# Designing a minibinder for a Stage 0 sporulation protein A homolog

The target is the Stage 0 sporulation protein A homolog from Cellulosilyticum, or possibly one domain of it.

Target sequence: MIRILLYDEEIEERRQLCKQILKYYEAYKLVVQISEFEDYVSVLDALKKENFELVVIAQDGTFSLEVVDRVRHMKPDIKLLWCSDLDFAIRSYDVQAKYFLKKPISEETLAQALKKCELTS

Starting binder sequence: GVKMDREKALLLLEALRKNGNKEVIKVFKDLVGENASIEEAEDFLIEFKKFAEEDEELGATKKEIRRIGRVIMDYVFKNKENYKEFLKQ

Folding the sequences together gives this model.
């Protein structure tokens, strides 16, 4: 079972992302569990208590910078996918994200990002 | 670290409800310290969230708990911005 953390305070967008991620891994016949969070303190608490193979940060604004930096600090080796309304592609190198997506996110670009996370091997 | 109790949780909630973000930050600094680390702030907020969710008499809403957390972490992260610049050199 692949455990994924998904953080986005926008509920409709988060549910759409959750569906698309599930659809991607279902095509590979992989069992995935996605833990969805709408607030930073819950993300932090989950990271301290549970293990995840992938962390997807889709929180908007400059706060997202702080979140991804903190996640990388807490989990030096965790696979990180970063989606944002702001263009942080260069900054994503600093946190060793597997991929950065500028919103809006298409099904195709999300699939490319998930492929880079290499959870199917 | 700071032990969470009803009095402290109510101070944060009343600060948000009556005065807003600036007062939330002032209460946080009074309780935890002017130079709280990121870890200290995070541990404080985990305890606050747990206490506020479990104590029915506080009447804390999910929105209030989330807002207090966001306001405090925005403050703490801003004080650590120079650390990010150091890592980029």
């Amino acid at each position: 079972m692949i455990r994924i953390l998904l953080y986005d305070e926008e509920i409709e967008e988060r549910r759409q992302l959750c569906k698309q991620i599930l659809k991607y891994y279902e095509a590979y016949k992989l069992v995935v569990q996605i833990s969805e969070f709408e607030d930073y303190v819950s993300v932090l608490d989950a990271l301290k208590k549970e293990n995840f193979e992938l962390v997807v940060i889709a929180q908007d604004g400059t706060f997202s910078l702080e979140v991804v930096d903190r996640v990388r600090h807490m989990k030096p080796d965790i696979k990180l996918l970063w989606c944002s309304d702001l263009d942080f592609a260069i900054r994503s190198y600093d946190v060793q994200a597997k991929y950065f997506l500028k919103k809006p996110i298409s099904e195709e670009t999300l699939a490319q990002a998930l492929k880079k996370c290499e959870l199917t091997s | 670290g700071v032990k969470m109790d009803r009095e402290k949780a109510l101070l944060l909630l009343e600060a948000l409800r009556k005065n807003g973000n600036k007062e939330v930050i002032k209460v946080f600094k009074d309780l935890v310290g002017e130079n709280a680390s990121i870890e200290e702030a995070e541990d404080f907020l985990i305890e606050f969230k747990k206490f506020a969710e479990e104590d029915e008499e506080l009447g804390a809403t999910k929105k209030e708990i989330r807002r207090i957390g966001r306001v405090i972490m925005d403050y703490v992260f801003k004080n650590k911005e120079n650390y990010k610049e150091f890592l980029k050199q």

All structures and outcomes here reflect how a computer model sees the interface, and none is a laboratory measurement.

## The central contacts of helices 3 and 4

What does I38V do in the binder's helix 3?

Predicted binding is essentially unchanged, so the starting design remains the parent sequence. Valine rests against target R70 as isoleucine does, suggesting that the extra carbon adds little.

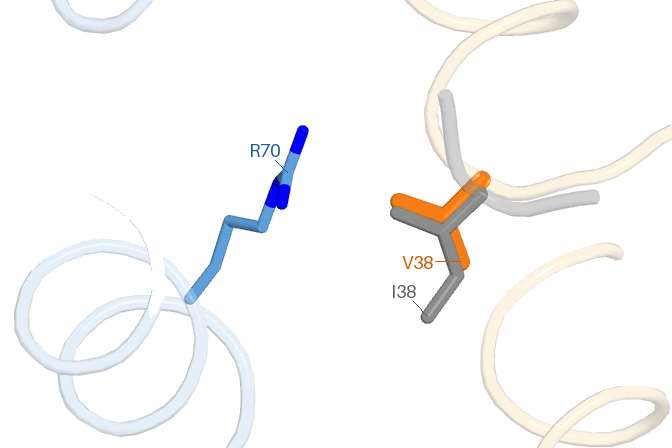
I38V beside target R70, with the old side chain in gray, the new one in orange and the target in blue. The close-ups each come from a single predicted structure, whose polar contacts are dashed; some don't hold up in repeat predictions, and the text doesn't count them.

How does F77M+K88R fare?

This candidate is predicted to bind more weakly and is dropped. In helix 4, F77 lies against target Y40, F63, E66 and R70, while loop residue K88 has no lasting contact. The candidate cannot be placed reliably on the target. Losing the aromatic ring is the likelier cause, though the pair leaves that unproven.

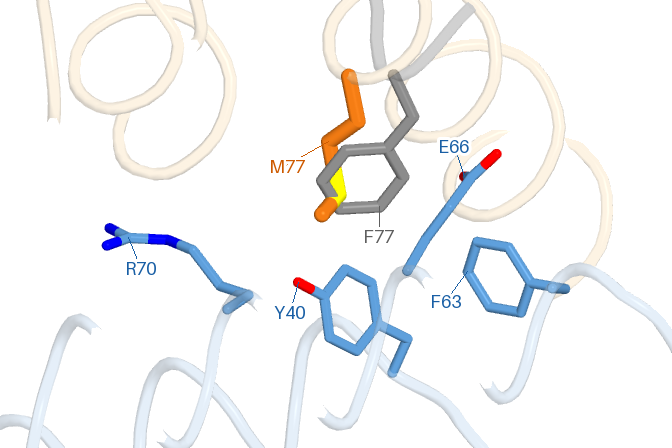
F77M with target Y40, F63, E66 and R70.

What happens with L45D in helix 3?

It is computed to be strongly unfavorable and is rejected. L45 makes a hydrophobic contact with target V41, and with aspartate no dependable binding mode emerges. A short, charged side chain is probably a poor cover for this nonpolar spot.

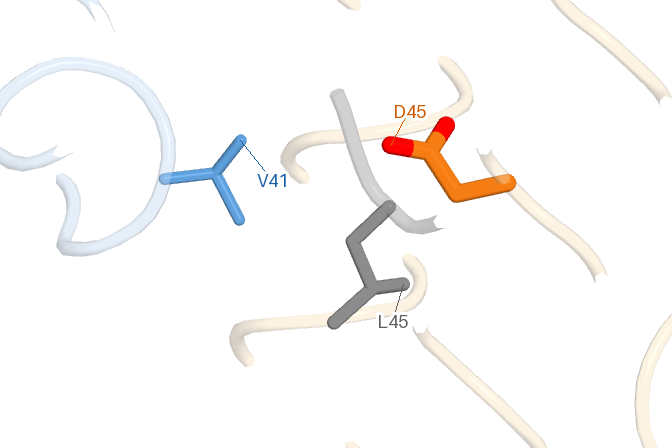
L45D next to target V41.

And L45I+R66Y?

The pair is predicted to diminish binding and is not kept. Isoleucine still touches target V41. In helix 4, tyrosine lies against target E38 and D39 but lacks arginine's salt bridge to E38, and binder M73 loses contact with target F63. Either substitution could be responsible.

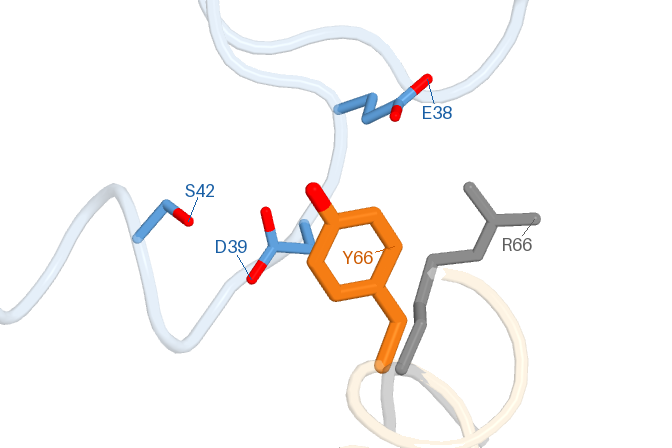
R66Y with target E38, D39 and S42.

What comes of adding a hydroxyl with F77Y?

Weaker binding is predicted, so F77 stays. Tyrosine hydrogen-bonds to target Y40 and still meets E66, but gives up F63 and R70. Binder I38 and M73 also lose contacts, and binder D74 comes near the like-charged target E66. The hydroxyl seems to disturb more packing than its bond repays.

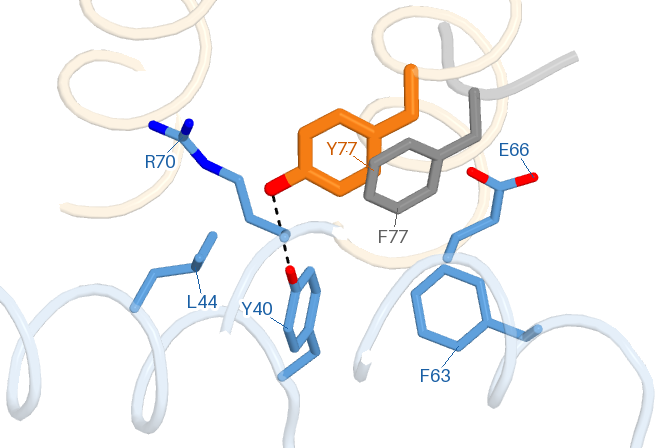
F77Y among target Y40, L44, F63, E66 and R70.

## The rim and the loop after helix 4

Does E39V in helix 3 change anything?

It is computed to be about neutral and is not adopted. Glutamate and valine both only graze target R70, so little seems to be at stake.

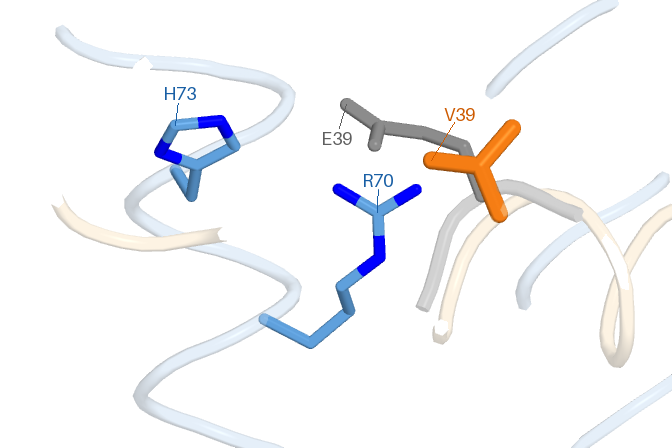
E39V near target R70 and H73.

What is the effect of F86G in the loop?

The candidate is predicted to bind more tightly and becomes the parent sequence. Neither residue has a persistent target contact, but binder K80 gains a salt bridge to target E66. Glycine may let the loop settle differently, which would make the benefit indirect.

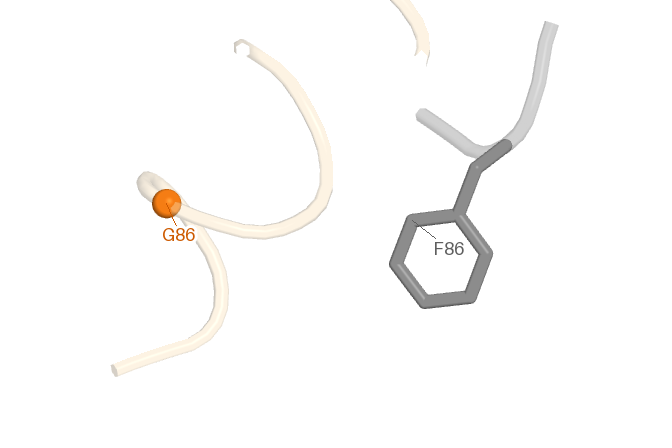
F86G, with the old binder laid onto the new pose and no target residue close enough to draw.

## The hydrophobic contacts

How does L45F+Y83L compare with the new parent sequence?

It is predicted to bind much more weakly and is discarded. Leucine's contact with target V41 gives way to an uncertain placement of the whole binder. Phenylalanine may be too bulky there, although loop residue Y83, which has no stable target contact, could matter to the fold.

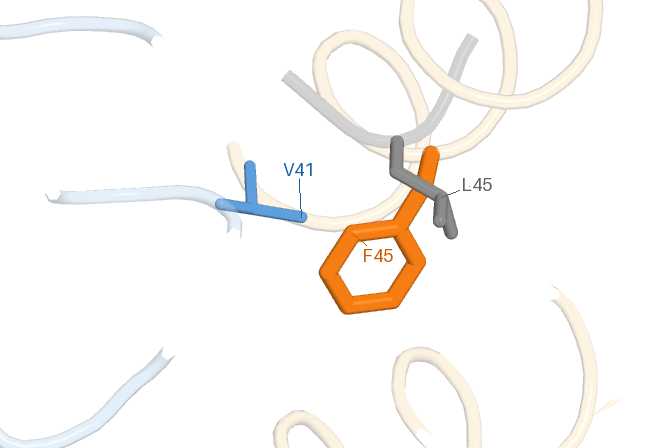
L45F beside target V41.

What does F77L do?

This substitution is computed to be unfavorable and is left out. Leucine keeps target Y40 and E66 and reaches R70, but misses F63, while binder E42 loses its hydrogen bond to Y40. Hydrophobicity alone apparently cannot replace the flat ring.

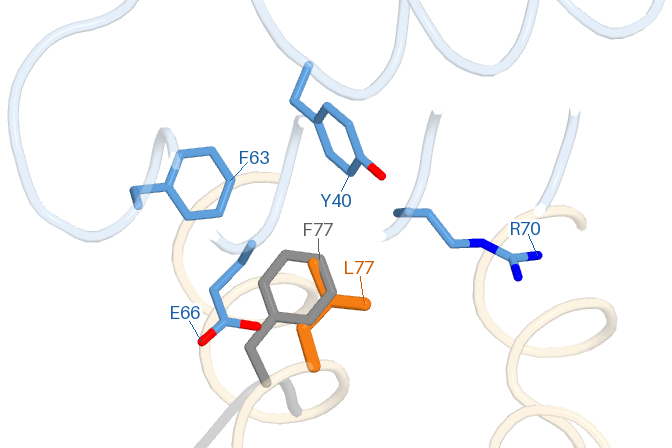
F77L with target Y40, F63, E66 and R70.

## The edge near target E66 and F63

What follows from K80E+L87I in the loop?

Predicted binding weakens, and the parent sequence stands. Reversing the charge at binder position 80 removes the salt bridge to target E66, while position 87 holds no regular contact in either form. The lost bridge is a plausible cause, though it is not tested alone.

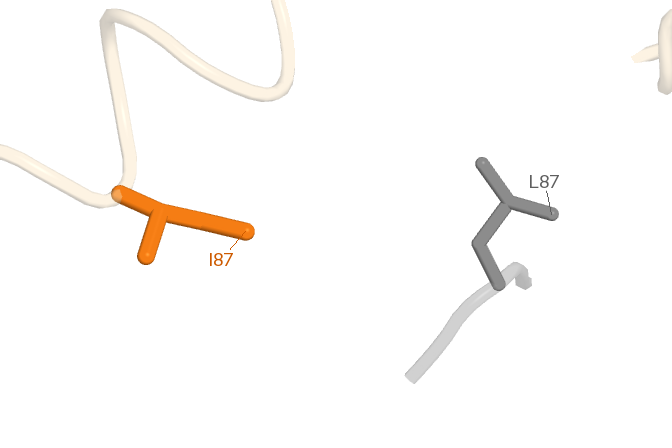
L87I, with the old binder laid onto the new pose and no target residue near enough to show.

How about V71I+D74A in helix 4?

Together they are predicted to diminish binding, and neither is retained. Position 71 makes no consistent target contact, and position 74 only brushes target F63, before and after. Binder I46 gains contact with target V41 and binder K49 pairs with target D39, but binder K80 loses its bridge to E66. That loss may outweigh the gains.

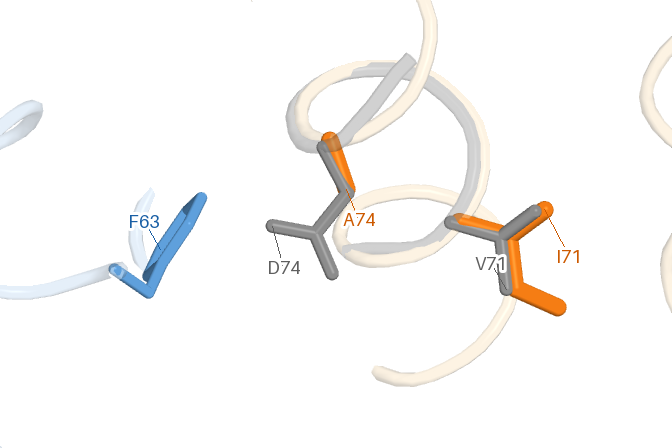
D74A and V71I with target F63.

## The patch from target E38 to K49

What does R66I do in helix 4?

It is predicted to boost binding and joins F86G in the parent sequence. Arginine forms a salt bridge with target E38 and touches D39, whereas isoleucine simply lies against both. Exposed salt bridges often contribute little, and a compact side chain may sit better here. Tyrosine touches the same residues, but its pairing with L45I prevents a clean comparison.

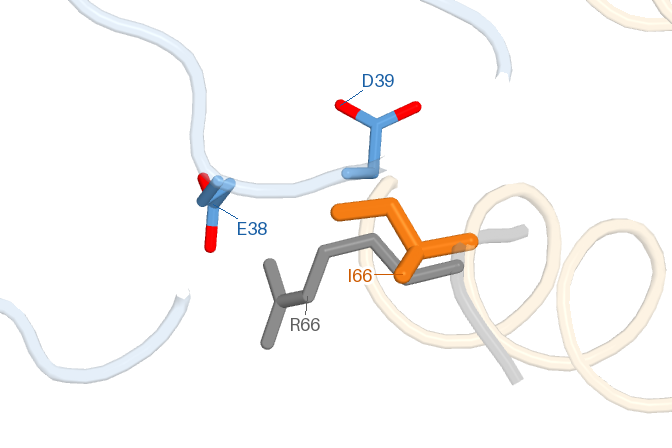
R66I against target E38 and D39.

What results from K49M+K50H in helix 3?

The pair is computed to be favorable, and both are carried forward. Methionine keeps the old lysine's contacts with target V41 and S42 and adds D45. Binder K50 sits close to the like-charged target K49, whereas histidine hydrogen-bonds to that residue and to D45. Binder K62 loses a salt bridge to target E38. Broader packing and reduced repulsion may both help, but their shares cannot be separated.

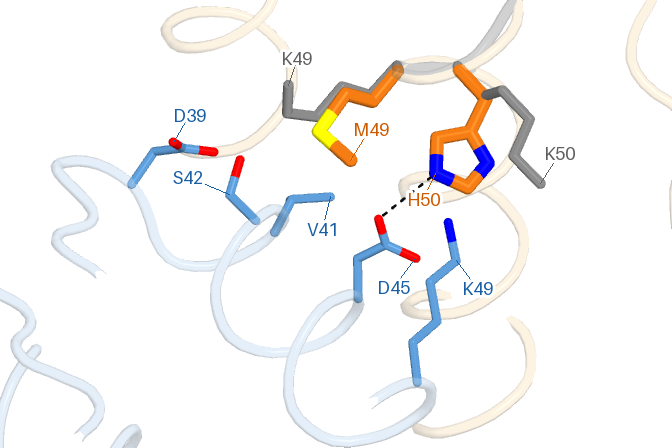
K49M and K50H with target D39, V41, S42, D45 and K49.

## The loop and the central contacts

Does E85D matter?

Predicted binding stays about the same, and E85 remains. Neither acidic side chain in this loop holds on to the target.

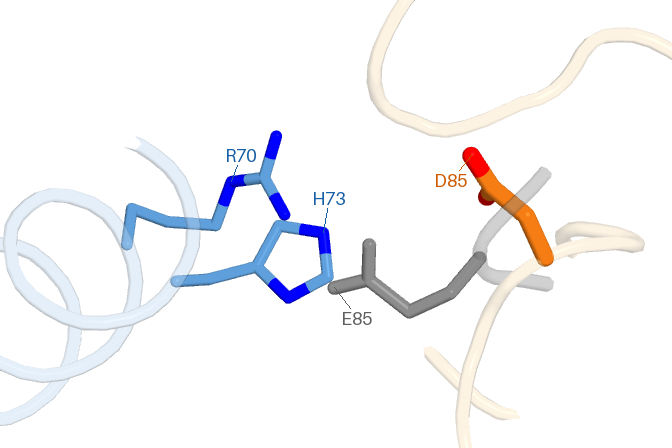
E85D with target R70 and H73.

What happens with L45G?

Far weaker binding is predicted, so leucine stays. Glycine has no side chain to meet target V41, and the model finds no convincing arrangement of the complex. Glycine may also loosen helix 3. With the other variants here, this suggests a need for a nonpolar residue of about leucine's size.

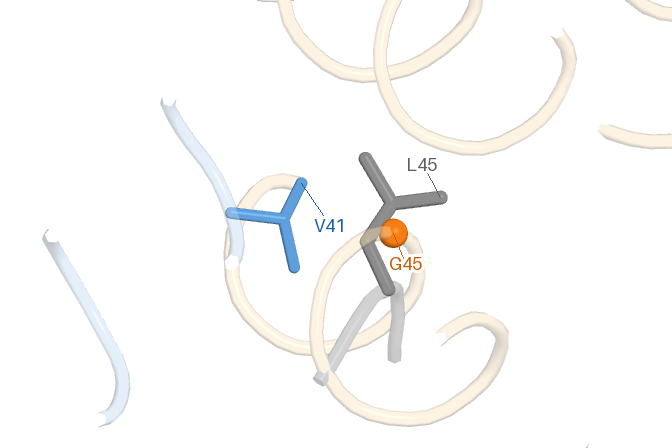
L45G near target V41, with the variant laid onto the earlier design's pose.

How does F77Y behave in the current parent sequence?

It is predicted to bind more weakly and is set aside. Tyrosine hydrogen-bonds to target Y40 and keeps E66 and R70, but again loses F63. Binder E42 trades its hydrogen bond to Y40 for a salt bridge to target K48, while binder M73 gains target L44 and binder I38 loses R70. No replacement at position 77 shows contact with F63, which may explain the preference for phenylalanine.

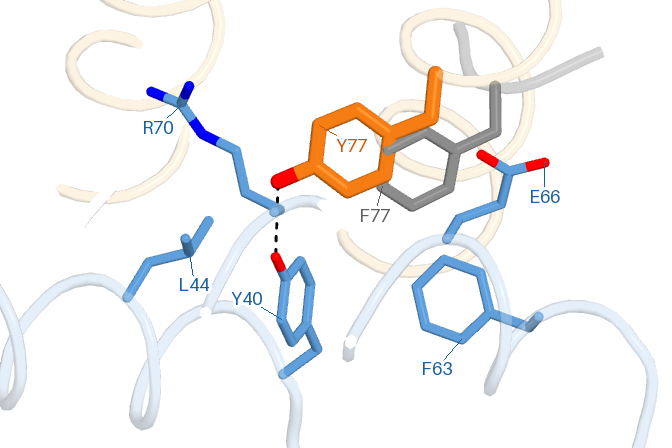
F77Y with target Y40, L44, F63, E66 and R70.

## What the target wants

The best design carries K49M+K50H+R66I+F86G. It has a confidently modelled interface and is predicted to bind much more tightly than the start.

Final binder sequence: GVKMDREKALLLLEALRKNGNKEVIKVFKDLVGENASIEEAEDFLIEFMHFAEEDEELGATKKEIIRIGRVIMDYVFKNKENYKEGLKQ

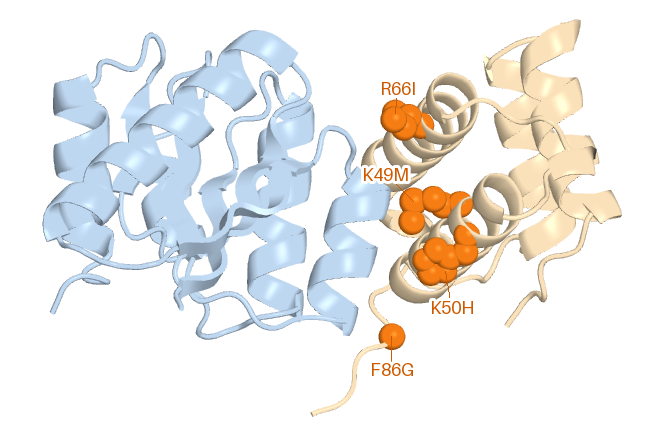
The whole final complex, with the target in pale blue, the binder in pale orange and the side chains that differ from the start as orange spheres.

The predictions favor two hydrophobic anchors on the binder: leucine at 45 against target V41, and phenylalanine at 77 across target Y40, F63, E66 and R70. Binder I46 and M73 extend this packing, though neither is varied.

Around the anchors, they favor isoleucine at binder position 66 against target E38 and D39, and methionine at 49 together with a hydrogen-bonding histidine at 50 near target D45. Glycine at 86 and a positive charge at 80, facing target E66, also suit the model. Binder E42 and D43 supply untested salt bridges to target R70 and K48, while positions 38, 39 and 85 tolerate the substitutions tried.

The predictions argue against aspartate or glycine at binder position 45, and against tyrosine or leucine at 77. Less certainly, they also discourage a bulky ring at 45, methionine at 77, and like charges facing target K49 or E66.